# An antibody Fv against a Flavobacterium outer membrane protein

The starting design was an antibody Fv, modelled across the loops and neighbouring strands of a Flavobacterium outer membrane protein with a beta-barrel domain.

Target, possibly a single domain: MKKIILTALAVCAFGFTNAQSHQKGDMQVNIMGGLLMGSATSQGDAAGSPKEKFSATGAQFGANFQYGLAESFSAGIGLEVGTAILSPKDNTYNSTSTDISTFKFNVSGRYYFLNKEKFNIYAGPSIGYTSGKDTSSAVLGSISSTTKYSGLNFGVNAGCNYFFNDHVGIIVNLGYEGNGLKSTTSEAGYPDETGKSAVSGVKVMGGLALKF

Starting design: VH: EVKLHQSGAELVNPGASVKISCKAPGYNIRFDYIEWVKQRPGHGLEWIGEIRPSSGNTNYNEKFKDKATFTADTSSNTAYMQLSSLTSDDSAVYYCAKEGFVYWGQGTTVTVSS VL: DIELTQSPSSMYASLGERVTITCKASQDIDDELNWFQQKPGKSPKTLIYHADELKDGVPSRFSGSGSGQDYSLIISSLEFEDMGIYYCLQDDKYPRTFGGGTKLELK

The two are predicted to dock like this:
């Protein structure tokens, strides 16, 4: 009698909790790739430096972990690696792009405003840190210099998960990301040169959602 | 303080070419745009264009795109402007500048004989 | 091209006088406006960059103000060494353009 009642209660509880694809206590690992498309500005710190304007394109790959804090909320952390290609907007001749290798860390929150058995739709903010390095090759000769970037990122995101079963699904994330960066260019025999860069744009990511 | 040093004055025949150099001894000019400016009495100051030596990126004022050519030698940390097919209208003082026009060279006088 | 209109084109002023020179841009130039002084036979010398930032080594009697399309160079108390020609330059849009200059002479 006691075992049958406990089994029935467990089945009822399990049946009720399977009505939603996101639940409190869920752990979800997302593996995603995607694109950033937008714009950038850059300005040296030296007196009188003008603001330079670019179009920005990038490719990212990363992992995100989400923990269900409540029925409608999760929080998580993410890591991304990728590239950003800054193409000058205002040049008329012999223009070249700047290629930046990036590493990003973020913390995010998600509100699940549609939460069904096999799919959900969420939105939420993110904030983090971007690190980058110029990987462009010198074109006109031997240059032994490095440019590094660092600063805060933030974003507004919306997306959906579709689960094939209780554990495996797909995720699509659409967002707008901003990066406020400082730059430092170093070359032996010369003082460091510093500046500021802002890189922002629309970000589309997709991949696997793995729920535990 | 940054000091830009330009090559010396030039006296040239019509139709010839001239090449003006610009460098800052002890300072790296390769990662900043080097600006080129023309000055004639009665015409004020005119922007010719710019080059960033590290990348070779150039921007030309449309008025000068067939007159001036910018190059750079990154190993010598030197920017150059070549003026071609010289006429009397090209007789002027030419300046280089850097750091958003904050620092200026001493100027190079080009005189085209008639 | 962005046109910079300087006013006045020339002026006479007395020692100790407050002098104001204006530069009006045909479009918003986002405070990317420089002021230069040029004396006969010399290269331009930068006074102000980014509309209101005083270059190191320039006397504090010089100041810049303005935003958008309307900019001013101010000399709070004119000194003899301030005679020469003053130019503005916009560095926001291509091509870069200069004002026509303001000749400042002692009265």
């Amino acid at each position: 009698m006691k075992k049958i009642i406990l089994t029935a209660l467990a089945v009822c509880a399990f049946g009720f909790t399977n009505a939603q694809s996101h639940q409190k206590g869920d752990m979800q690992v997302n593996i995603m790739g995607g694109l950033l498309m937008g714009s950038a500005t850059s300005q040296g710190d030296a007196a009188g430096s003008p603001k330079e304007k670019f179009s920005a394109t990038g490719a990212q790959f990363g992992a995100n972990f989400q923990y269900g804090l409540a029925e409608s909320f999760s929080a998580g952390i993410g890591l991304e690696v990728g590239t950003a290609i800054l193409s000058p907007k205002d040049n008329t001749y012999n223009s070249t792009s700047t290629d930046i290798s990036t590493f990003k860390f973020n913390v995010s929150g998600r509100y699940y405003f549609l939460n069904k058995e096999k799919f959900n739709i969420y939105a939420g903010p993110s904030i983090g840190y971007t690190s980058g390095k110029d990987t462009s090759s010198a074109v006109l000769g031997s240059i032994s210099s490095t440019t590094k970037y660092s600063g805060l990122n933030f974003g507004v995101n919306a997306g959906c998960n579709y689960f094939f079963n209780d554990h495996v699904g797909i995720i699509v994330n659409l967002g707008y990301e901003g990066n406020g960066l400082k730059s430092t260019t170093s070359e032996a025999g010369y003082p460091d040169e510093t500046g500021k860069s802002a890189v922002s744009g629309v970000k589309v990511m997709g991949g696997l959602a793995l729920k535990f | 303080e940054v000091k830009l040093h330009q090559s010396g004055a030039e006296l040239v025949n019509p139709g010839a070419s001239v090449k003006i150099s610009c460098k800052a001894p002890g300072y790296n000019i390769r990662f900043d745009y080097i600006e080129w400016v023309k000055q004639r009495p009665g015409h004020g100051l005119e922007w010719i264009g710019e080059i960033r030596p590290s990348s070779g990126n150039t921007n030309y004022n449309e008025k000068f795109k067939d007159k001036a050519t910018f190059t750079a030698d990154t190993s010598s940390n030197t920017a150059y402007m070549q003026l071609s097919s010289l006429t009397s209208d090209d007789s002027a003082v030419y300046y280089c500048a850097k750091e958003g026009f904050v620092y200026w060279g001493q100027g190079t006088t080009v005189t085209v004989s008639s | 091209d962005i046109e910079l209109t300087q006013s006045p084109s020339s002026m006479y002023a007395s020692l100790g006088e407050r002098v104001t020179i204006t530069c009006k841009a045909s479009q918003d130039i986002d405070d990317e406006l420089n002021w230069f002084q040029q004396k006969p036979g010399k290269s331009p010398k930068t006074l102000i960059y980014h509309a209101d930032e005083l270059k190191d080594g320039v006397p504090s009697r010089f100041s810049g103000s303005g935003s958008g399309q309307d900019y001013s160079l101010i000399i709070s108390s004119l000194e003899f060494e301030d005679m020469g020609i003053y130019y503005c330059l916009q560095d926001d849009k291509y091509p870069r353009t200069f004002g026509g200059g303001t000749k400042l002479e002692l009265k």

Binder residues are marked HC (heavy chain) or LC (light chain) and numbered sequentially along each chain; unmarked residues belong to the target. All structures were computed, so every effect on binding is a prediction rather than a measurement.

HC Arg30 and HC Arg52 formed salt bridges with Glu187 and Glu52. HC Asn57 lay along Ser95 and Thr96, while framework HC Thr74 met Leu140 and Ile143. The light chain covered the loop from Ala47 to Lys51.

## 1. HC Asn57, LC Tyr94

The first candidate combined HC p.Asn57Ser and LC p.Tyr94Leu. The CDR-H2 asparagine had hydrogen-bonded to Thr96, and the CDR-L3 tyrosine had rested against Asp90.

Together they were predicted to weaken binding. The serine only grazed its loop, probably too short to keep those bonds, and the leucine met Asn91 instead.

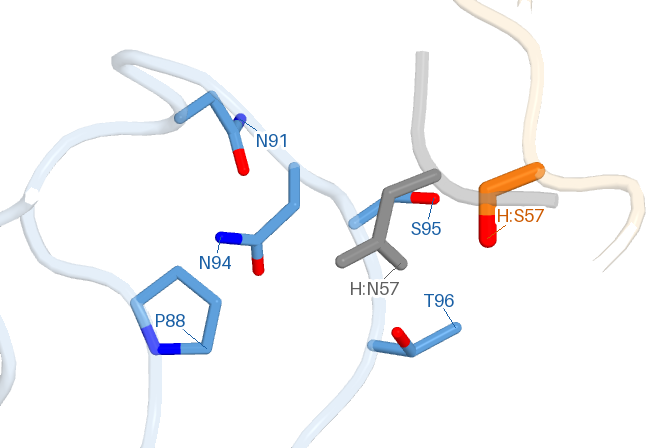
HC p.Asn57Ser near Ser95 and Thr96, with the old side chain gray, the new one orange and target residues blue. The close-ups each come from a single predicted structure, whose polar contacts are dashed; some don't hold up in repeat predictions, and the text doesn't count them.

## 2. HC Ser55, Asn57, Thr58

Next came HC p.Ser55Tyr, p.Asn57Ala and p.Thr58Lys, all in CDR-H2. Unlike the asparagine, the serine and threonine had merely brushed the target.

The modelled interaction got weaker. HC Tyr55 bonded to Thr96 through its backbone, but HC Lys58 made little contact, and losing the asparagine's hydrogen-bonding amide was plausibly costly.

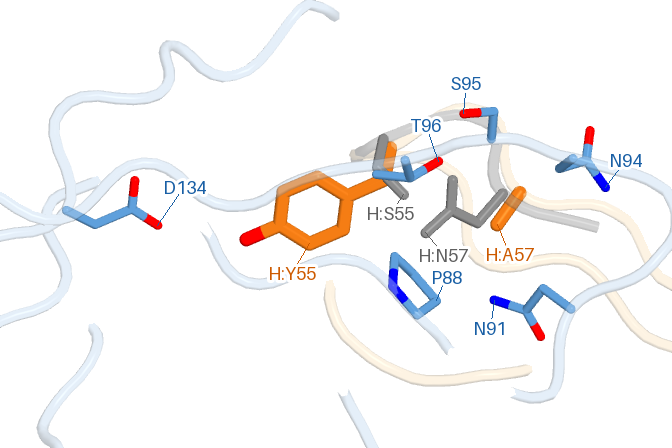
HC p.Ser55Tyr and p.Asn57Ala near Asn94, Ser95 and Thr96.

## 3. HC Ser55, LC Asp91

HC p.Ser55Thr replaced a residue skimming Thr96 and Val139, and LC p.Asp91Gln replaced a CDR-L3 acid lying against Pro50.

The pair was predicted to strengthen binding and became the running best. The threonine remained peripheral, while the glutamine kept Pro50 and hydrogen-bonded to the Gly48 backbone. A longer, neutral hydrogen-bond donor may suit this uncharged patch, though neither change was tested alone.

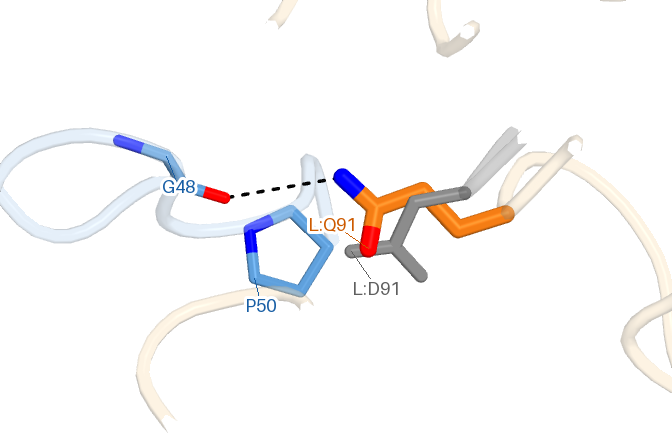
LC p.Asp91Gln beside Gly48 and Pro50.

## 4. HC Ser54, Asn57

HC p.Ser54Arg lengthened a residue just reaching Ile143, while HC p.Asn57Asp put a charge on the partner of Ser95 and Thr96.

Predicted binding was essentially unchanged, so the running best stayed. The arginine engaged Asp134, Leu140 and Ser145. However, the aspartate missed the Thr96 backbone, and LC Asp30 lost its salt bridge to Lys51. Gains and losses may have cancelled.

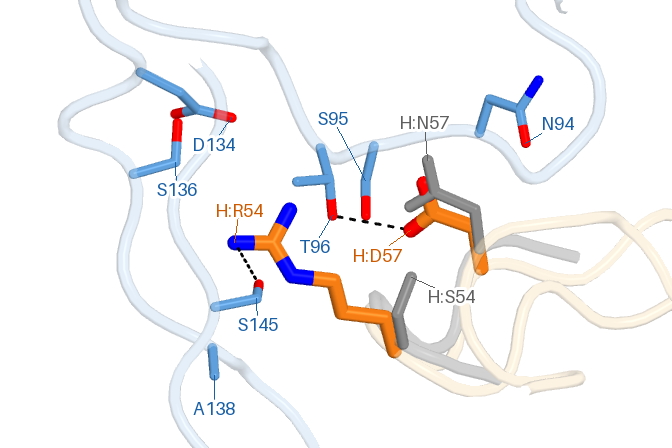
HC p.Ser54Arg and p.Asn57Asp near Thr96, Asp134 and Ser145.

## 5. HC Asn28, Asn59; LC Asp30

This candidate carried HC p.Asn28Leu, HC p.Asn59Trp and LC p.Asp30Gln. In the running best, these residues respectively lay against Tyr190, grazed Asn91 and Tyr93, and paired with Lys51.

The modelled interaction became much weaker. The leucine kept Tyr190 and the tryptophan met Thr92, but the neutral glutamine gave up the salt bridge. That loss may have contributed, although candidate 4 had absorbed it.

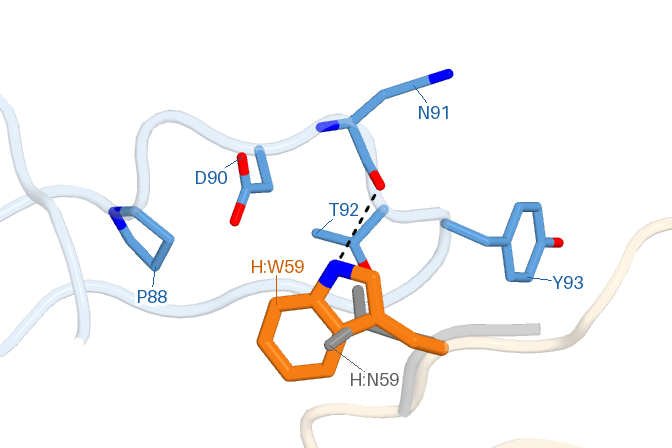
HC p.Asn59Trp near Asn91, Thr92 and Tyr93.

## 6. HC Tyr33, Gly100

HC p.Tyr33Ser removed a CDR-H1 ring brushing Glu52, and HC p.Gly100Val added CDR-H3 bulk near Gly48 and Pro50.

Weaker binding was predicted. The valine reached Pro50, but the serine had no stable partner, and HC Asn57 lost Ser95 and the Thr96 backbone. Redistributing bulk may have disturbed the wider fit.

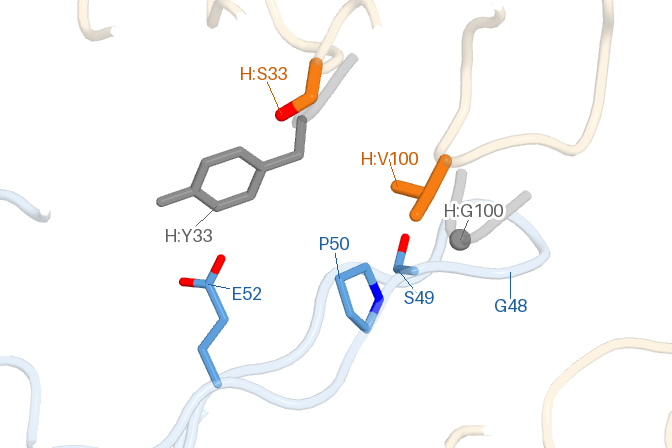
HC p.Gly100Val and p.Tyr33Ser near Pro50 and Glu52.

## 7. HC Thr55; LC Glu32, Lys93

Here HC p.Thr55Ala joined LC p.Glu32Gln and p.Lys93Arg. The threonine had skimmed Thr96, the glutamate had met Pro50 and the Lys51 backbone, and the lysine had faced the like-charged Lys53.

The modelled interaction held about level, and the changes were not kept. The glutamine's contacts were faint, the charge mismatch persisted, and HC Asn57 loosened. A new bond from HC Glu99 to the Ala47 backbone perhaps compensated.

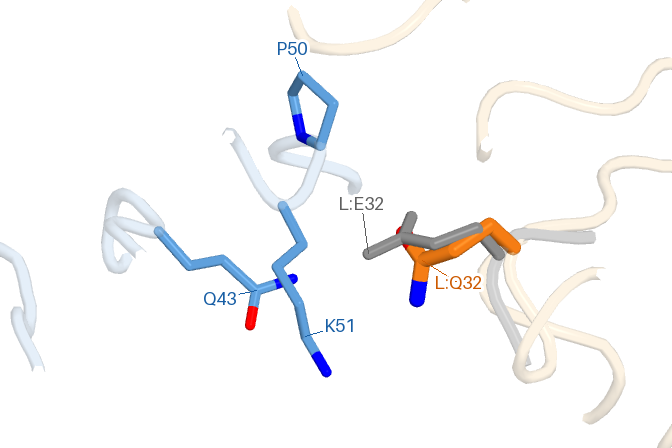
LC p.Glu32Gln near Gln43, Pro50 and Lys51.

## 8. HC Ser54; LC Tyr49, Asp92

HC p.Ser54Phe, beside Ile143, accompanied LC p.Tyr49Arg and p.Asp92Asn. The framework tyrosine had covered Ala47 and Gly48, and the aspartate had formed a salt bridge with Lys53.

These were predicted to weaken binding sharply, and the complex could not be placed reliably. Losing both a flat packing surface and a charge pair is a plausible, unconfirmed explanation.

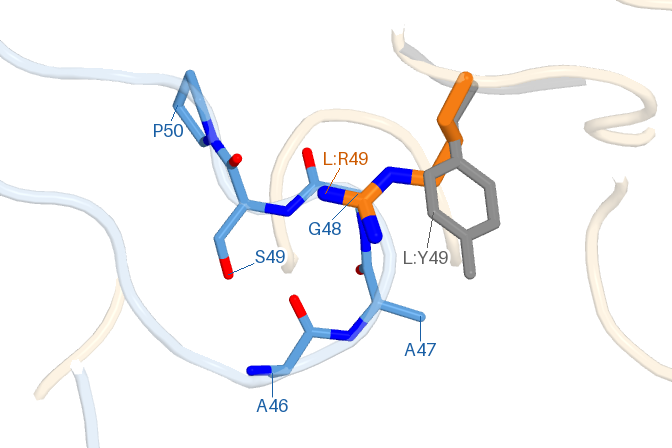
LC p.Tyr49Arg near Ala47 and Gly48, with the variant superimposed on the earlier design's pose.

## 9. HC Tyr33, Asn59, Gly100

HC p.Tyr33Leu, p.Asn59His and p.Gly100Gln replaced light contacts with, respectively, Glu52, the Asn91 loop, and Gly48 and Pro50.

The modelled interaction got far weaker, and the Fv shifted. Leucine and glutamine both met Tyr93, histidine grazed Asn94, and HC Asn57 lost its hold. As in candidate 6, the original pair at HC 33 and 100 seemed to support the pose better.

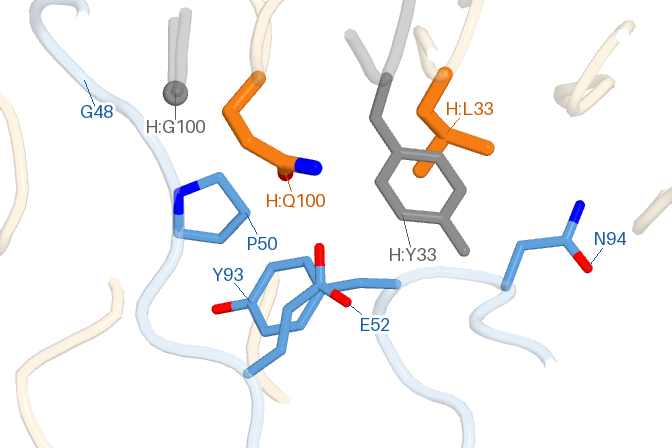
HC p.Gly100Gln and p.Tyr33Leu near Pro50, Glu52 and Tyr93.

## 10. HC Phe31; LC Asp30, Tyr49

HC p.Phe31Leu replaced a CDR-H1 ring lying across Ser145, Thr185, Glu187 and Glu193. LC p.Asp30Glu and p.Tyr49Glu altered the partners of Lys51 and of Ala47 and Gly48.

A large weakening was predicted, with no dependable binding arrangement. Charges of both signs at LC 49 had now accompanied this outcome, suggesting that the patch prefers an uncharged ring, though other changes were always present.

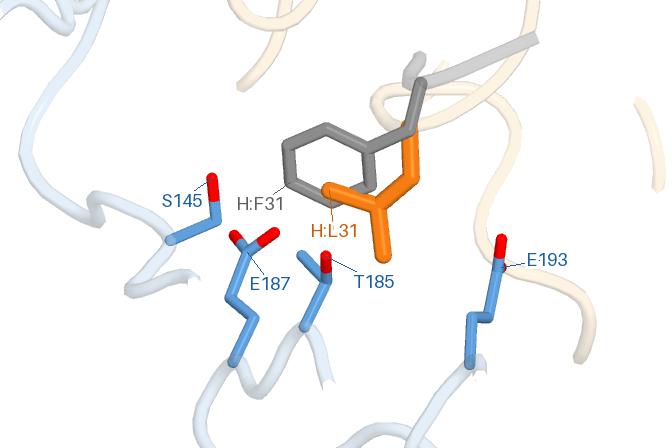
HC p.Phe31Leu near Ser145, Thr185, Glu187 and Glu193.

## 11. HC Thr55; LC Gln91, Lys93

HC p.Thr55Ser and LC p.Gln91Asp restored the starting residues near Thr96 and at Gly48 and Pro50, while LC p.Lys93Glu reversed the charge facing Lys53.

The combination was predicted to weaken binding. The Gly48 bond vanished, and the glutamate found no lasting partner. Removing the repulsion apparently could not offset the reversions.

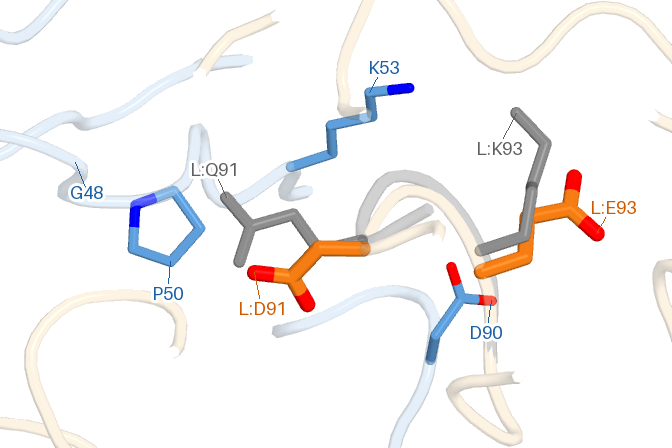
LC p.Gln91Asp and p.Lys93Glu near Gly48, Pro50 and Lys53.

## 12. HC Arg52, Glu99; LC Gln91

HC p.Arg52Gln, HC p.Glu99Leu and LC p.Gln91Phe replaced the partners of Glu52, Ala46, and Gly48 and Pro50, respectively.

The modelled interaction weakened and the pose moved. Both new hydrophobic residues met Pro50, with the leucine also reaching Tyr93. That packing probably could not repay the lost Glu52 salt bridge and the lost bonds to the Gly48 and Thr96 backbones.

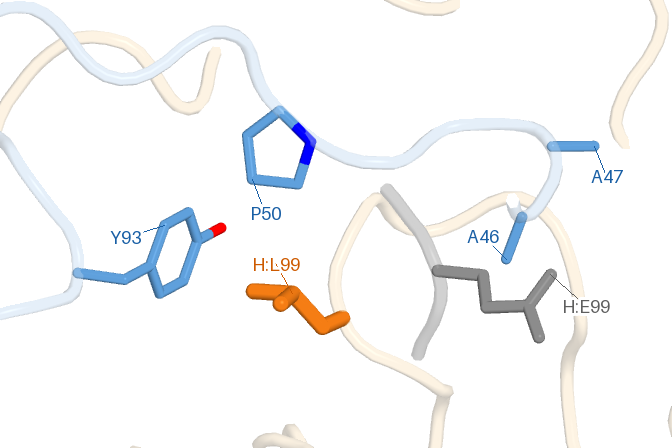
HC p.Glu99Leu near Ala46, Pro50 and Tyr93.

## 13. HC Arg30, Val102

HC p.Arg30Lys exchanged the base paired with Glu187, and HC p.Val102Ala trimmed a CDR-H3 residue resting on Gly48.

Predicted binding hardly moved, leaving the running best in place. Lysine preserved the salt bridge, suggesting either base could serve. The alanine only brushed Ala47, at little apparent cost.

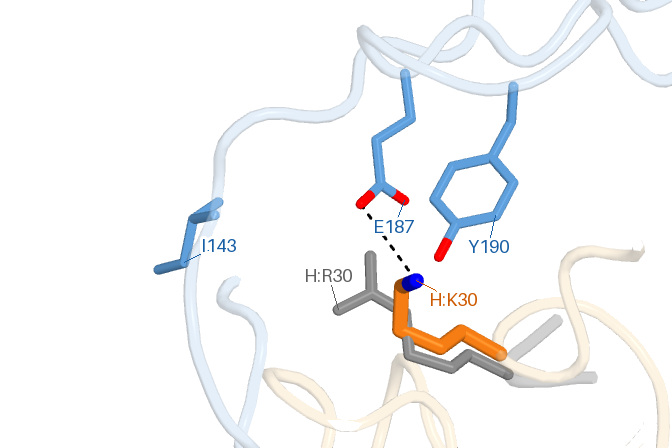
HC p.Arg30Lys near Glu187 and Tyr190.

## 14. HC Phe31, Ser54, Val102

HC p.Phe31Gly removed the ring covering Ser145, Thr185, Glu187 and Glu193. With it came HC p.Ser54Arg, near Ile143, and HC p.Val102Ile, at Gly48.

The modelled interaction got stronger, and all three entered the running best. The arginine lay against Ile143 and formed salt bridges with Glu187 and Glu193, while the isoleucine covered Ala47 and Gly48. Glycine, making little contact itself, may have cleared the arginine's path: with the ring present in candidate 4, the arginine had reached Asp134 instead. Individual contributions remained unresolved.

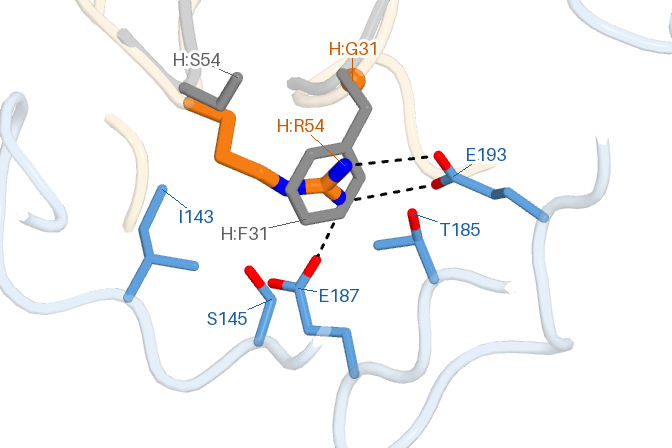
HC p.Ser54Arg and p.Phe31Gly near Ile143, Glu187 and Glu193.

## 15. HC Ile51, Pro53

HC p.Ile51Met and p.Pro53Phe altered CDR-H2 residues that grazed Leu140 and, for the proline, Ile143.

They were predicted to weaken binding. Neither replacement held a target contact, and CDR-H1 traded partners, losing the bonds from HC Asn28 and HC Arg30 to Glu187. The originals probably helped shape the loops.

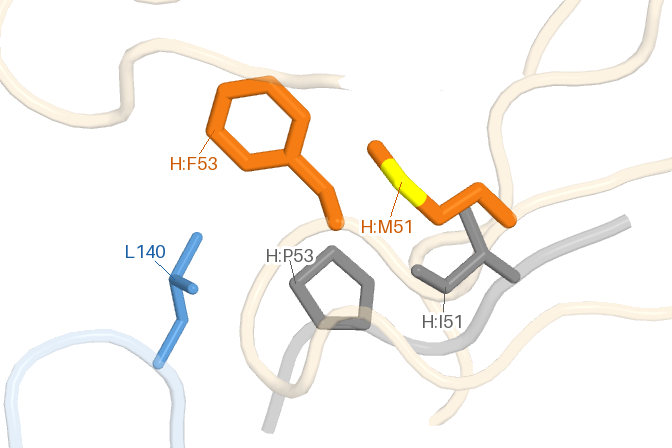
HC p.Pro53Phe and p.Ile51Met near Leu140.

## What the predictions favored

Candidate 14 was the overall best, carrying HC p.Phe31Gly, p.Ser54Arg, p.Ser55Thr and p.Val102Ile with LC p.Asp91Gln. It was predicted to bind far more strongly than the start, with moderate confidence in the interface.

Final design: VH: EVKLHQSGAELVNPGASVKISCKAPGYNIRGDYIEWVKQRPGHGLEWIGEIRPRTGNTNYNEKFKDKATFTADTSSNTAYMQLSSLTSDDSAVYYCAKEGFIYWGQGTTVTVSS VL: DIELTQSPSSMYASLGERVTITCKASQDIDDELNWFQQKPGKSPKTLIYHADELKDGVPSRFSGSGSGQDYSLIISSLEFEDMGIYYCLQQDKYPRTFGGGTKLELK

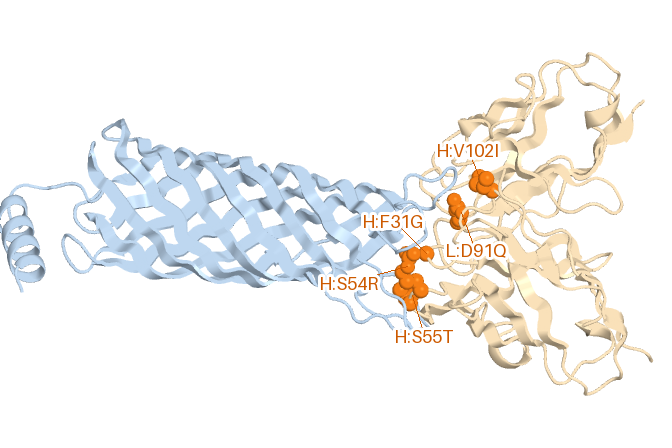
The final complex, with the target pale blue, the binder pale orange and side chains differing from the start as orange spheres.

The predictions favored matching charge patch by patch: bases at HC 30, 52 and 54 for Glu187, Glu52 and Glu193, with room left at HC 31, and acids at LC 30 and 92 for Lys51 and Lys53. The Ala47 to Pro50 stretch suited uncharged packing from LC Tyr49 and HC Ile102, plus a hydrogen-bond donor at LC 91. HC Asn57 supplied an amide for Thr96, and HC Thr74 held Leu140 and Ile143.

Although changes always came in groups, the predictions argued against charging LC 49, shrinking HC 57, neutralizing the salt-bridging residues, enlarging HC Gly100 while replacing HC Tyr33, or trading HC Ile51 and Pro53 for longer side chains.